# Replacements in a nanobody against an ascorbate-specific PTS EIIA component

The target was the ascorbate-specific PTS system EIIA component from Oceanotoga.

Target sequence: MSGKHYLEAVFLNEIIPLQNIKTNINAENWEQAVRISGELLLKNKSIKENYILKMIENVKKYGPYIVISPGIALAHAESSDDVLKNDISMIILKNGVKFGNKANDPVKIIISFSAKESKSHLKILSKLSEIMDNKDFYKKITNINKSEEIYTFINK

Starting nanobody, numbered sequentially along the chain: EVQLQASGGGLVQAGGSLRLSCAASGSNFTIPESAWYRQSPGKERELVAKSFKGTTTYADSVKGRFTISNDAAKNTVDLQMNSLKPEDTAVYYCNAKIILRLGRVKALMDVWGQGTQVTVSS

The predicted pose of the binder on its target:
């Protein structure tokens, strides 16, 4: 008899799935960075492609409001028929990109999320705010090279 | 939670005026864009007026008659409707794009108010 067919995972309060965390990403500019981050949500069938376009359009239209602290952007758009599931992704860039937010640029950490409803929107924001309340969050995350280590740090 | 409450609808004779008001309630938000839409029975909801960074846009059918404005003291987005016509009869809805601040995070949200009926009689 061979061993077990799978290892039963310990139940965790997972904030960002491991497959949604990518490190050492090359992006030439903020538009490409947002697209790469949003493509993780698209790959999971959590959004339609138009959602990524909306995220980019919102930054152009309303300014870089998504750059929420030094080095960190939270890419999202309003809920719509383009959102199929709630989801969250994170990419860490090899080299930072500028969004046009002088206080917080350059950005190396891009978090993208989708929310089906306003209530889900608020829940996701609350969870992300909790992770970022660690005052060394940016420094710790940008010094980790492996997605698995970032996953453990975020979901602990 | 941000909520929008529309008011000011009613019955008015053709040629008359009404002022619709959309009150935003909640805390820790800004409103970079606001709008009024209307919907007549059997028709699609249509944009009436929009305000974005001090720039206003109007449907052709209401230009020169309607004015969208912000009242910072009341935290409202108002629609002044003058020279009303029977064709303006509709349910009017206010809408806002808001930027909500929750601690360090900011999110863009799309919020709609309940409709208010405007009826213009001949």
């Amino acid at each position: 008899m061979s061993g077990k067919h799978y290892l039963e995972a310990v139940f965790l309060n997972e904030i960002i799935p491991l497959q949604n965390i990518k490190t050492n990403i090359n992006a030439e500019n903020w538009e490409q960075a947002v697209r790469i981050s949003g493509e993780l949500l698209l790959k999971n069938k959590s959004i339609k492609e138009n959602y990524i376009l909306k995220m980019i359009e919102n930054v152009k239209k309303y300014g870089p409001y998504i750059v929420i602290s030094p080095g960190i952007a939270l890419a999202h758009a309003e809920s719509s028929d383009d959102v199929l599931k709630n989801d969250i992704s994170m990419i860490i860039l090899k080299n930072g990109v500028k969004f046009g937010n002088k206080a917080n640029d350059p950005v190396k950490i891009i978090i993208s999320f989708s929310a089906k409803e306003s209530k889900s929107h608020l829940k996701i924001l609350s969870k992300l705010s909790e992770i970022m309340d660690n005052k060394d969050f940016y420094k710790k995350i940008t010094n980790i090279n492996k997605s698995e280590e970032i996953y453990t740090f975020i979901n602990k | 939670e941000v909520q929008l409450q529309a008011s000011g609808g009613g019955l008015v004779q053709a040629g008359g005026s009404l002022r619709l008001s959309c009150a935003a309630s909640g805390s820790n938000f800004t409103i970079p864009e606001s709008a009024w839409y209307r919907q007549s029975p059997g028709k699609e909801r249509e944009l009436v007026a929009k305000s974005f960074k001090g720039t206003t846009t109007y449907a052709d059918s209401v230009k020169g008659r309607f004015t969208i404005s912000n009242d910072a003291a009341k935290n409202t987005v108002d629609l002044q409707m003058n020279s009303l016509k029977p064709e303006d009869t509709a349910v009017y809805y206010c809408n806002a794009k808001i930027i909500l601040r929750l601690g360090r995070v900011k999110a863009l949200m799309d919020v709609w108010g309940q409709g208010t009926q405007v009826t213009v009689s001949s």

All structures and binding effects here are model predictions, and experiments might show something different.

## V105L

The binder replacement V105L, in CDR3, was expected to leave affinity about unchanged. Valine had rested against target I68, L74, L125 and S129. The longer leucine exchanged L74 for M132, while neighbouring binder R104 lost its hydrogen bond to the M132 backbone. This largely hydrophobic patch seemed to accept either side chain, and the starting design remained the incumbent, the best design so far.

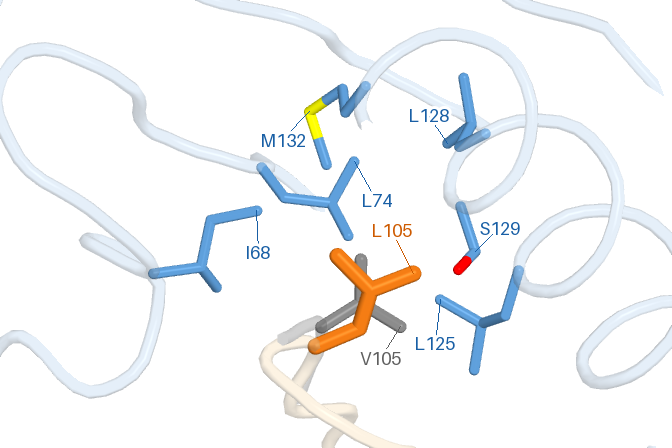
V105L is shown with the old side chain in gray, the new one in orange, and target residues including I68, L74, L125 and M132 in blue. Here and below, any dashes link polar atoms that lie close in one sampled model; a bond that most other predictions lack is treated as absent in the text.

## L108E

With L108E in CDR3, the variant came out far behind in the prediction. Leucine had lain against target N58, Y62 and Y65, with its backbone hydrogen-bonded to H76. The glutamate variant could not be placed reliably on the target, plausibly because a charged group gave up water poorly beside the tyrosine rings.

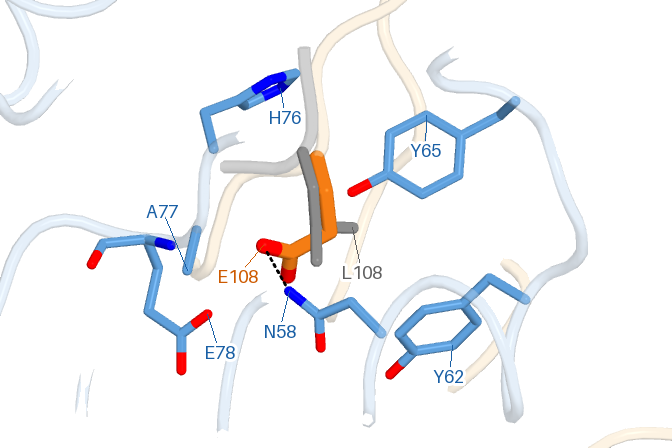
L108E is shown among target N58, Y62, Y65, H76 and E78.

## N28T+K106S

N28T+K106S finished roughly level with the incumbent in the prediction and was not kept. Binder position 28, in CDR1, made no lasting contact with either side chain. In CDR3, lysine and serine at 106 both only grazed the target around Y65 and I68, so there was apparently little to lose.

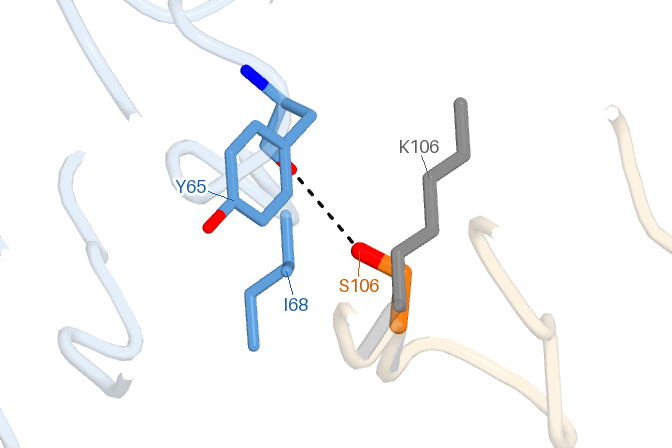
K106S appears beside target Y65 and I68.

## F52W+I99Q+R104N

Combining F52W+I99Q+R104N was expected to reduce affinity sharply. In the incumbent, F52 in CDR2 leaned on target K61 and Y62, while in CDR3, I99 met target Y65 and R104 bonded to the backbone of target M132. No dependable bound structure emerged, so the effects of a larger ring, a more polar side chain and a shorter hydrogen-bond donor could not be separated.

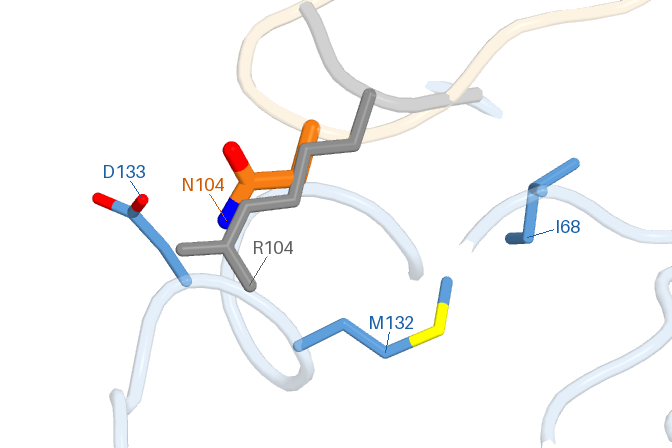
R104N is drawn with target I68, M132 and D133.

## K97S+R104M+L108V

The prediction put K97S+R104M+L108V, all in CDR3, far behind. Binder K97 had touched target Y62 and formed a salt bridge with E78, which serine could not reproduce. Methionine lacked the donor for the bond to target M132, and valine had less reach toward the target tyrosines. Any of these could have mattered, since the binding mode became uncertain.

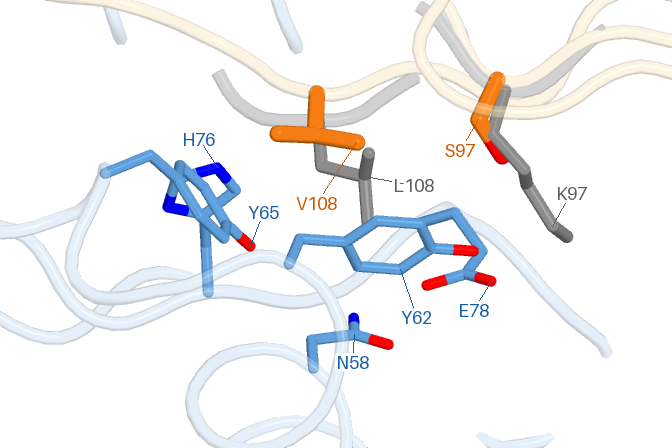
L108V and K97S are laid onto the earlier design's pose, near target Y62, Y65, H76 and E78.

## I99V+L102A+L108F

A large loss of affinity was predicted for I99V+L102A+L108F. It trimmed the CDR3 side chains that had met target Y65 and L125, and put a rigid ring where leucine had fitted against target N58, Y62 and Y65. The complex could not be modelled with confidence, suggesting that shape mattered even when all the replacements were nonpolar.

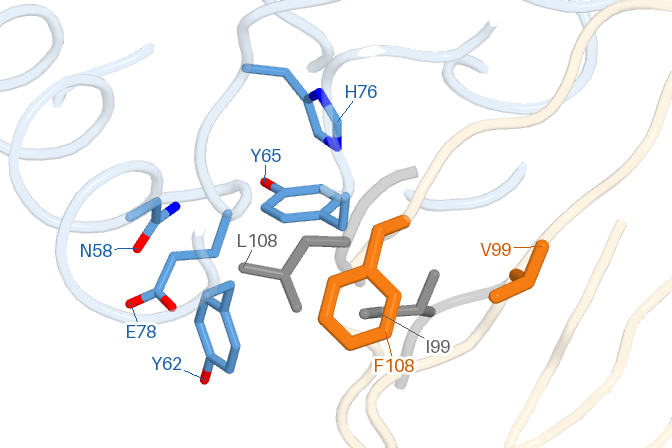
L108F and I99V are shown with target N58, Y62, Y65 and H76.

## F52D+L100R+L102V

F52D+L100R+L102V was expected to enhance affinity and became the incumbent. Binder D52 traded aromatic packing for a salt bridge with target K61. In CDR3, L100 had only brushed target L122, whereas arginine lay along H121, L122 and L125 and hydrogen-bonded to H121 and to the side chain and backbone of S118. Its long stem and polar tip appeared well suited to this mixed helical surface.

Binder V102 retained contact with target L125, added S126 and made a backbone hydrogen bond to S129. Nearby, binder V105 reached target L128, binder A107 met target F113, and the binder L108 backbone bonded to target H121. Contacts from binder K97, R104 and V105 to target Y62, M132 and L74, respectively, were lost. No single replacement could be credited with the net gain.

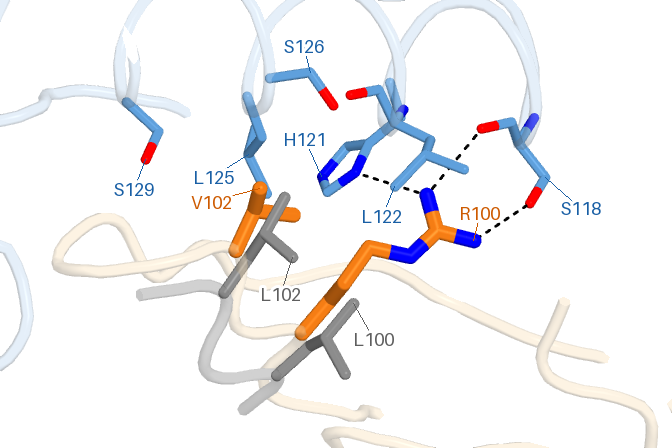
L102V and L100R are shown with target S118, H121, L122, L125, S126 and S129.

## P32N+R100E+V105D

Against the new incumbent, P32N+R100E+V105D came out far behind in the prediction. It replaced the CDR1 proline that touched target Y62, reversed the charge beside target S118 and H121, and put a carboxylate where valine had met target I68, L125 and L128. Burying that charge was a likely cost, although there was no trustworthy pose to confirm it.

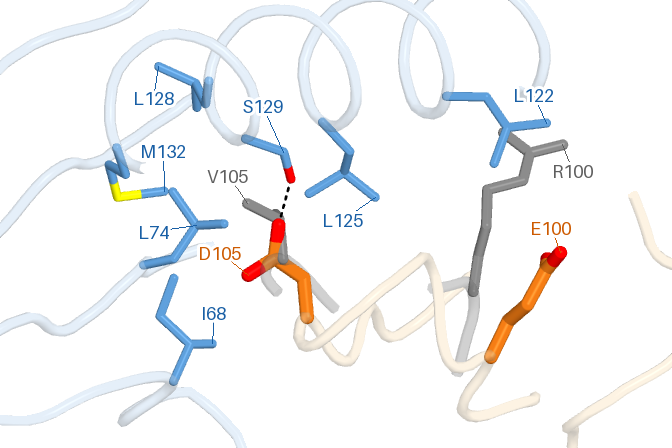
V105D and R100E appear with target I68, L122, L125 and L128.

## K53R+R100P

K53R+R100P was expected to reduce affinity greatly. Binder position 53, in CDR2, had lacked a stable partner, and as arginine it touched target K61 and bonded to its backbone. Proline at 100, however, kept only the contact with target L122. Renewed contacts from binder R104 to target M132 and from binder M109 to target L122 apparently could not offset the lost arginine bonds, or perhaps proline's constraint on the loop.

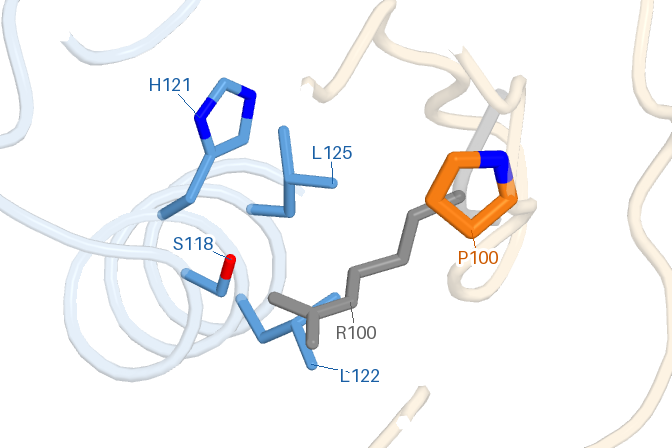
R100P is drawn beside target S118, H121, L122 and L125.

## P32G+R100I+L108V

The variant P32G+R100I+L108V fell far behind in the prediction. Glycine let go of target Y62, and isoleucine reached only target L122. Valine at 108 kept target Y62 and the backbone bond to H76, but lost N58 and the bond to H121. Binder V105 and A107 also parted from target L125 and F113, respectively. Despite gains at binder R104 and M109, the pattern suggested a less well seated CDR3.

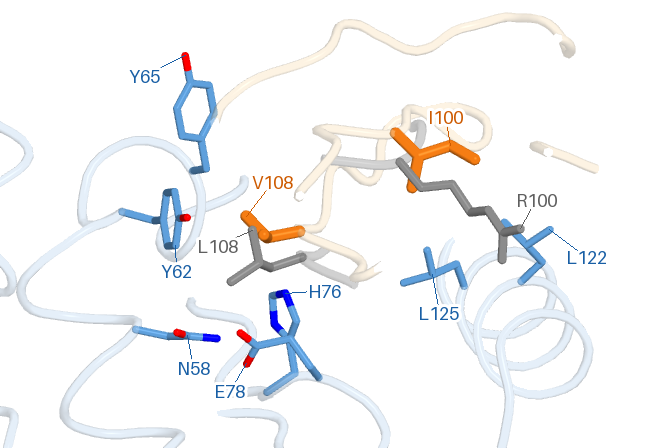
L108V and R100I are shown with target N58, Y62, H76, L122 and L125.

## K106R+D110E

K106R+D110E, both in CDR3, came out ahead in the prediction and was carried forward. Where lysine had only skimmed the surface, R106 hydrogen-bonded to the backbone of target Y65 and V67, a role that suited arginine's broad array of donors. Binder E110 rested against target E78 as aspartate had. The new bonds offered a plausible explanation, though neither replacement was tested alone.

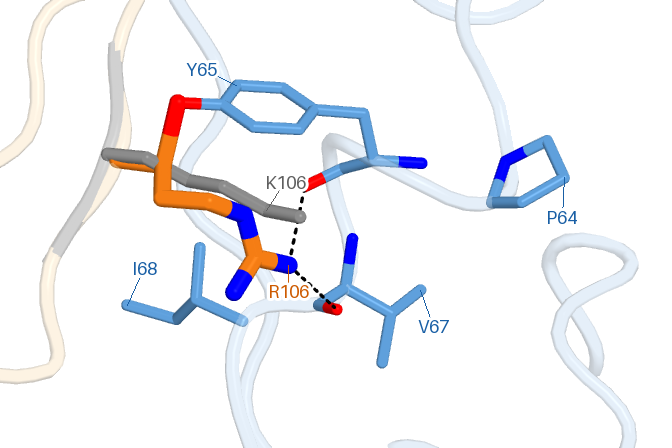
K106R appears next to target P64, Y65, V67 and I68.

## P32E+R100V

Lower affinity was expected from P32E+R100V. Binder E32 scarcely reached target Y62, and V100 touched target L122 without the bonds to S118 and H121. Binder M109 gained target L122, but binder A107 lost target F113 and binder E1 lost a hydrogen bond to target S118. A small nonpolar residue again seemed an incomplete substitute for arginine.

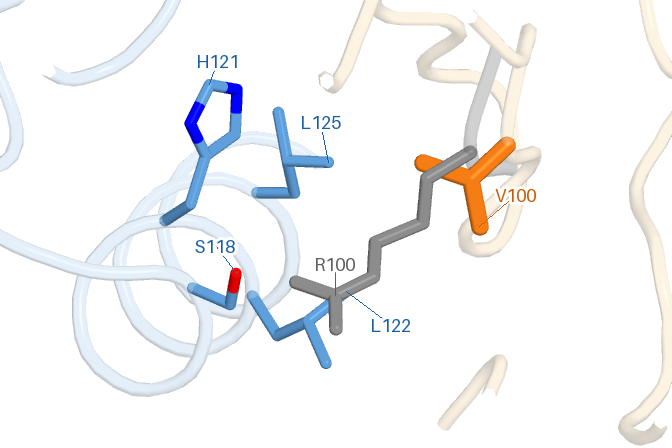
R100V is shown against target S118, H121, L122 and L125.

## V102T+R106S+E110G

The prediction placed V102T+R106S+E110G far behind the incumbent. Threonine added a hydroxyl where valine had met target L125 and S126, serine lacked arginine's reach toward the target Y65 and V67 backbone, and glycine removed the side chain beside target E78. No reliable complex was obtained. Serine at 106 had been tolerated in the starting design, so it could not simply be assigned the whole loss.

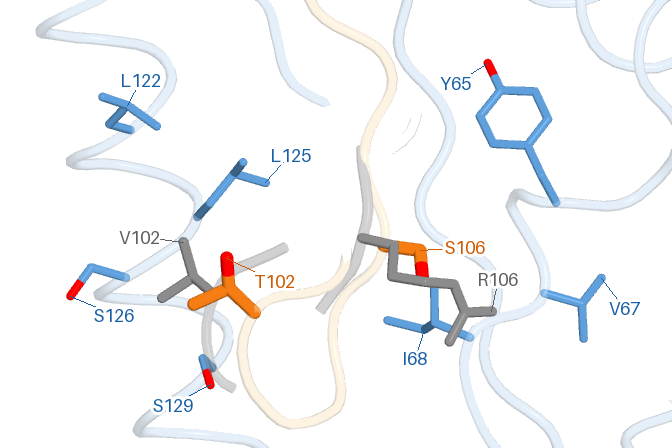
R106S and V102T are drawn with target Y65, V67, L125, S126 and S129.

## D52S+R100G+L108E

D52S+R100G+L108E was expected to reduce affinity severely. It removed the charge paired with target K61 and the side chain spanning target S118 to L125, and left the binder without a convincing placement. L108E alone had already been highly unfavorable in the starting design and may have been sufficient here.

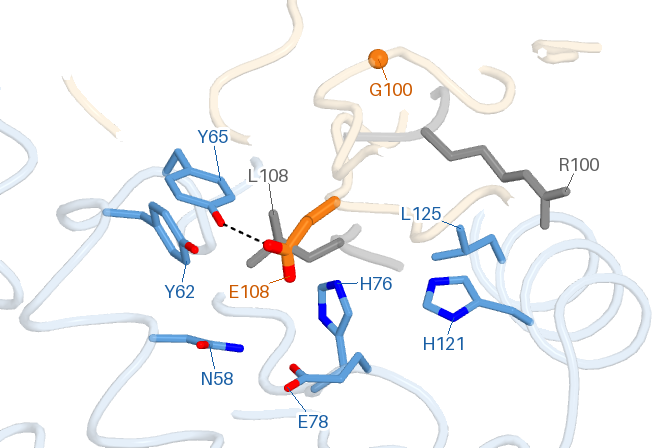
L108E and R100G appear with target Y62, Y65, H76, H121 and L125.

## P32L

The single replacement P32L was expected to enhance affinity, and this variant became the incumbent. Leucine touched target Y62, as proline had. Meanwhile, binder D52 lost its salt bridge with target K61, binder L108 left target Y62, and binder K97 came near the like charge of target K61. These contacts did not explain the gain, although leucine may have fitted the ring better or relaxed CDR1.

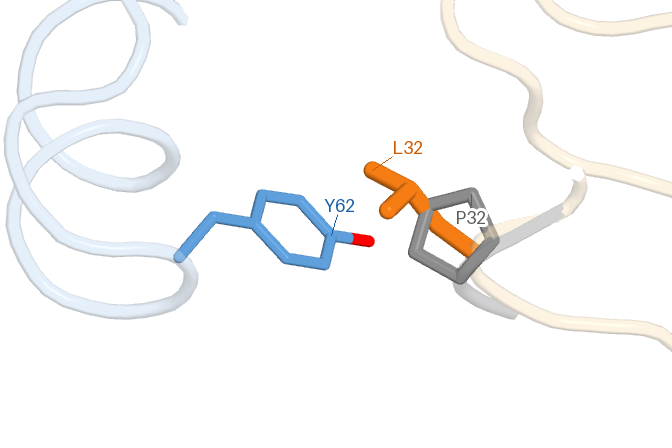
P32L is shown beside target Y62.

## K50R+I99V+L108F

K50R+I99V+L108F came out behind in the prediction. In CDR2, R50 no longer sat near the like charge of target K61. Binder V99 settled against target Y65, and binder K97 regained target Y62. F108 kept its backbone bonds and spread over target N58, Y62, Y65, I66 and H76. The contacts looked favorable and left the loss unexplained, a reminder that touching more residues need not improve a design.

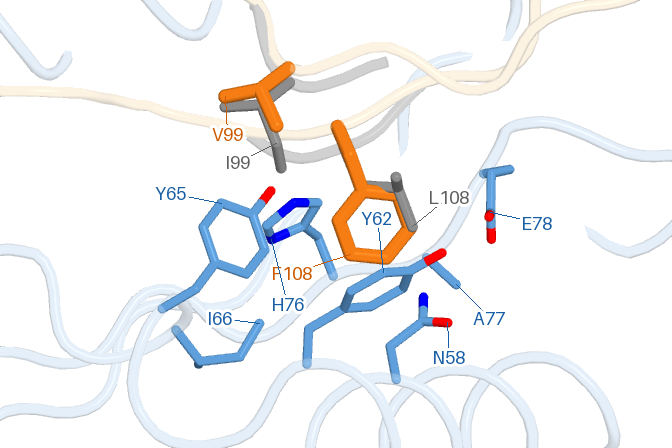
L108F and I99V are drawn among target N58, Y62, Y65, I66 and H76.

## R100Y+R104I

A steep drop in affinity was predicted for R100Y+R104I. Isoleucine at 104 met target M132, which arginine had only grazed, but tyrosine at 100 retained just target L122. Binder V102 and A107 lost target S126 and F113, respectively, while binder L108 and M109 gained target N58 and L122. The added packing apparently did not compensate for the missing R100 interactions.

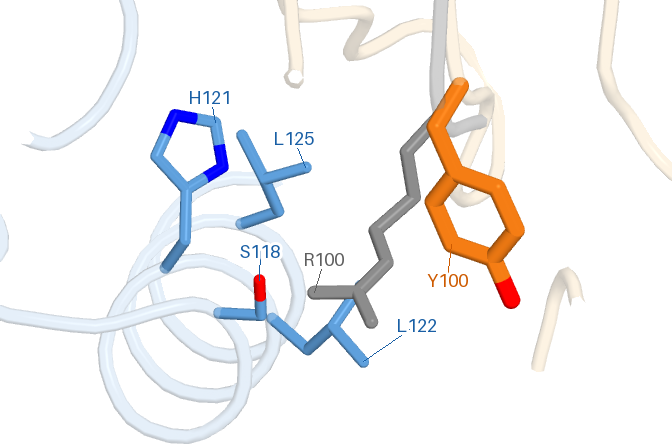
R100Y appears with target S118, H121, L122 and L125.

## The final design: P32L+F52D+L100R+L102V+K106R+D110E

The last incumbent was the best design overall. It came out far ahead of the start in the prediction, with a confidently modelled interface.

Final sequence: EVQLQASGGGLVQAGGSLRLSCAASGSNFTILESAWYRQSPGKERELVAKSDKGTTTYADSVKGRFTISNDAAKNTVDLQMNSLKPEDTAVYYCNAKIIRRVGRVRALMEVWGQGTQVTVSS

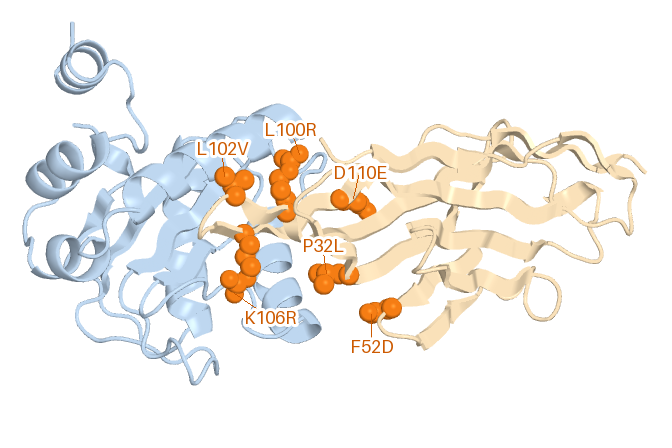
The whole final complex is shown with the target in pale blue, the binder in pale orange and the side chains that differ from the start as orange spheres.

## What this target wants from a binder

The predictions favored an interface carried mainly by CDR3. Arginine at binder position 100 combined hydrogen bonds to target S118 and H121 with packing along L122 and L125, and arginine at 106 reached the target backbone at V67. Compact nonpolar residues at binder 102, 105 and 107 surrounded target L125, with leucine also tolerated at 105. Leucine at 108 lay against target Y65 while its backbone bonded to H76 and H121.

Around this core, the predictions favored leucine over proline at binder 32, against target Y62. Salt bridges from binder E33 to target K61 and from binder K97 to target E78 persisted in the final design, whereas the one from binder D52 appeared dispensable.

The clearest thing to avoid was glutamate at binder 108. Every variant that replaced R100, put valine or phenylalanine at 108, or put aspartate at 105 also fell behind, although each carried other replacements. Overall, the predictions favored aliphatic side chains on the target's hydrophobic patches and long hydrogen-bond donors at their edges.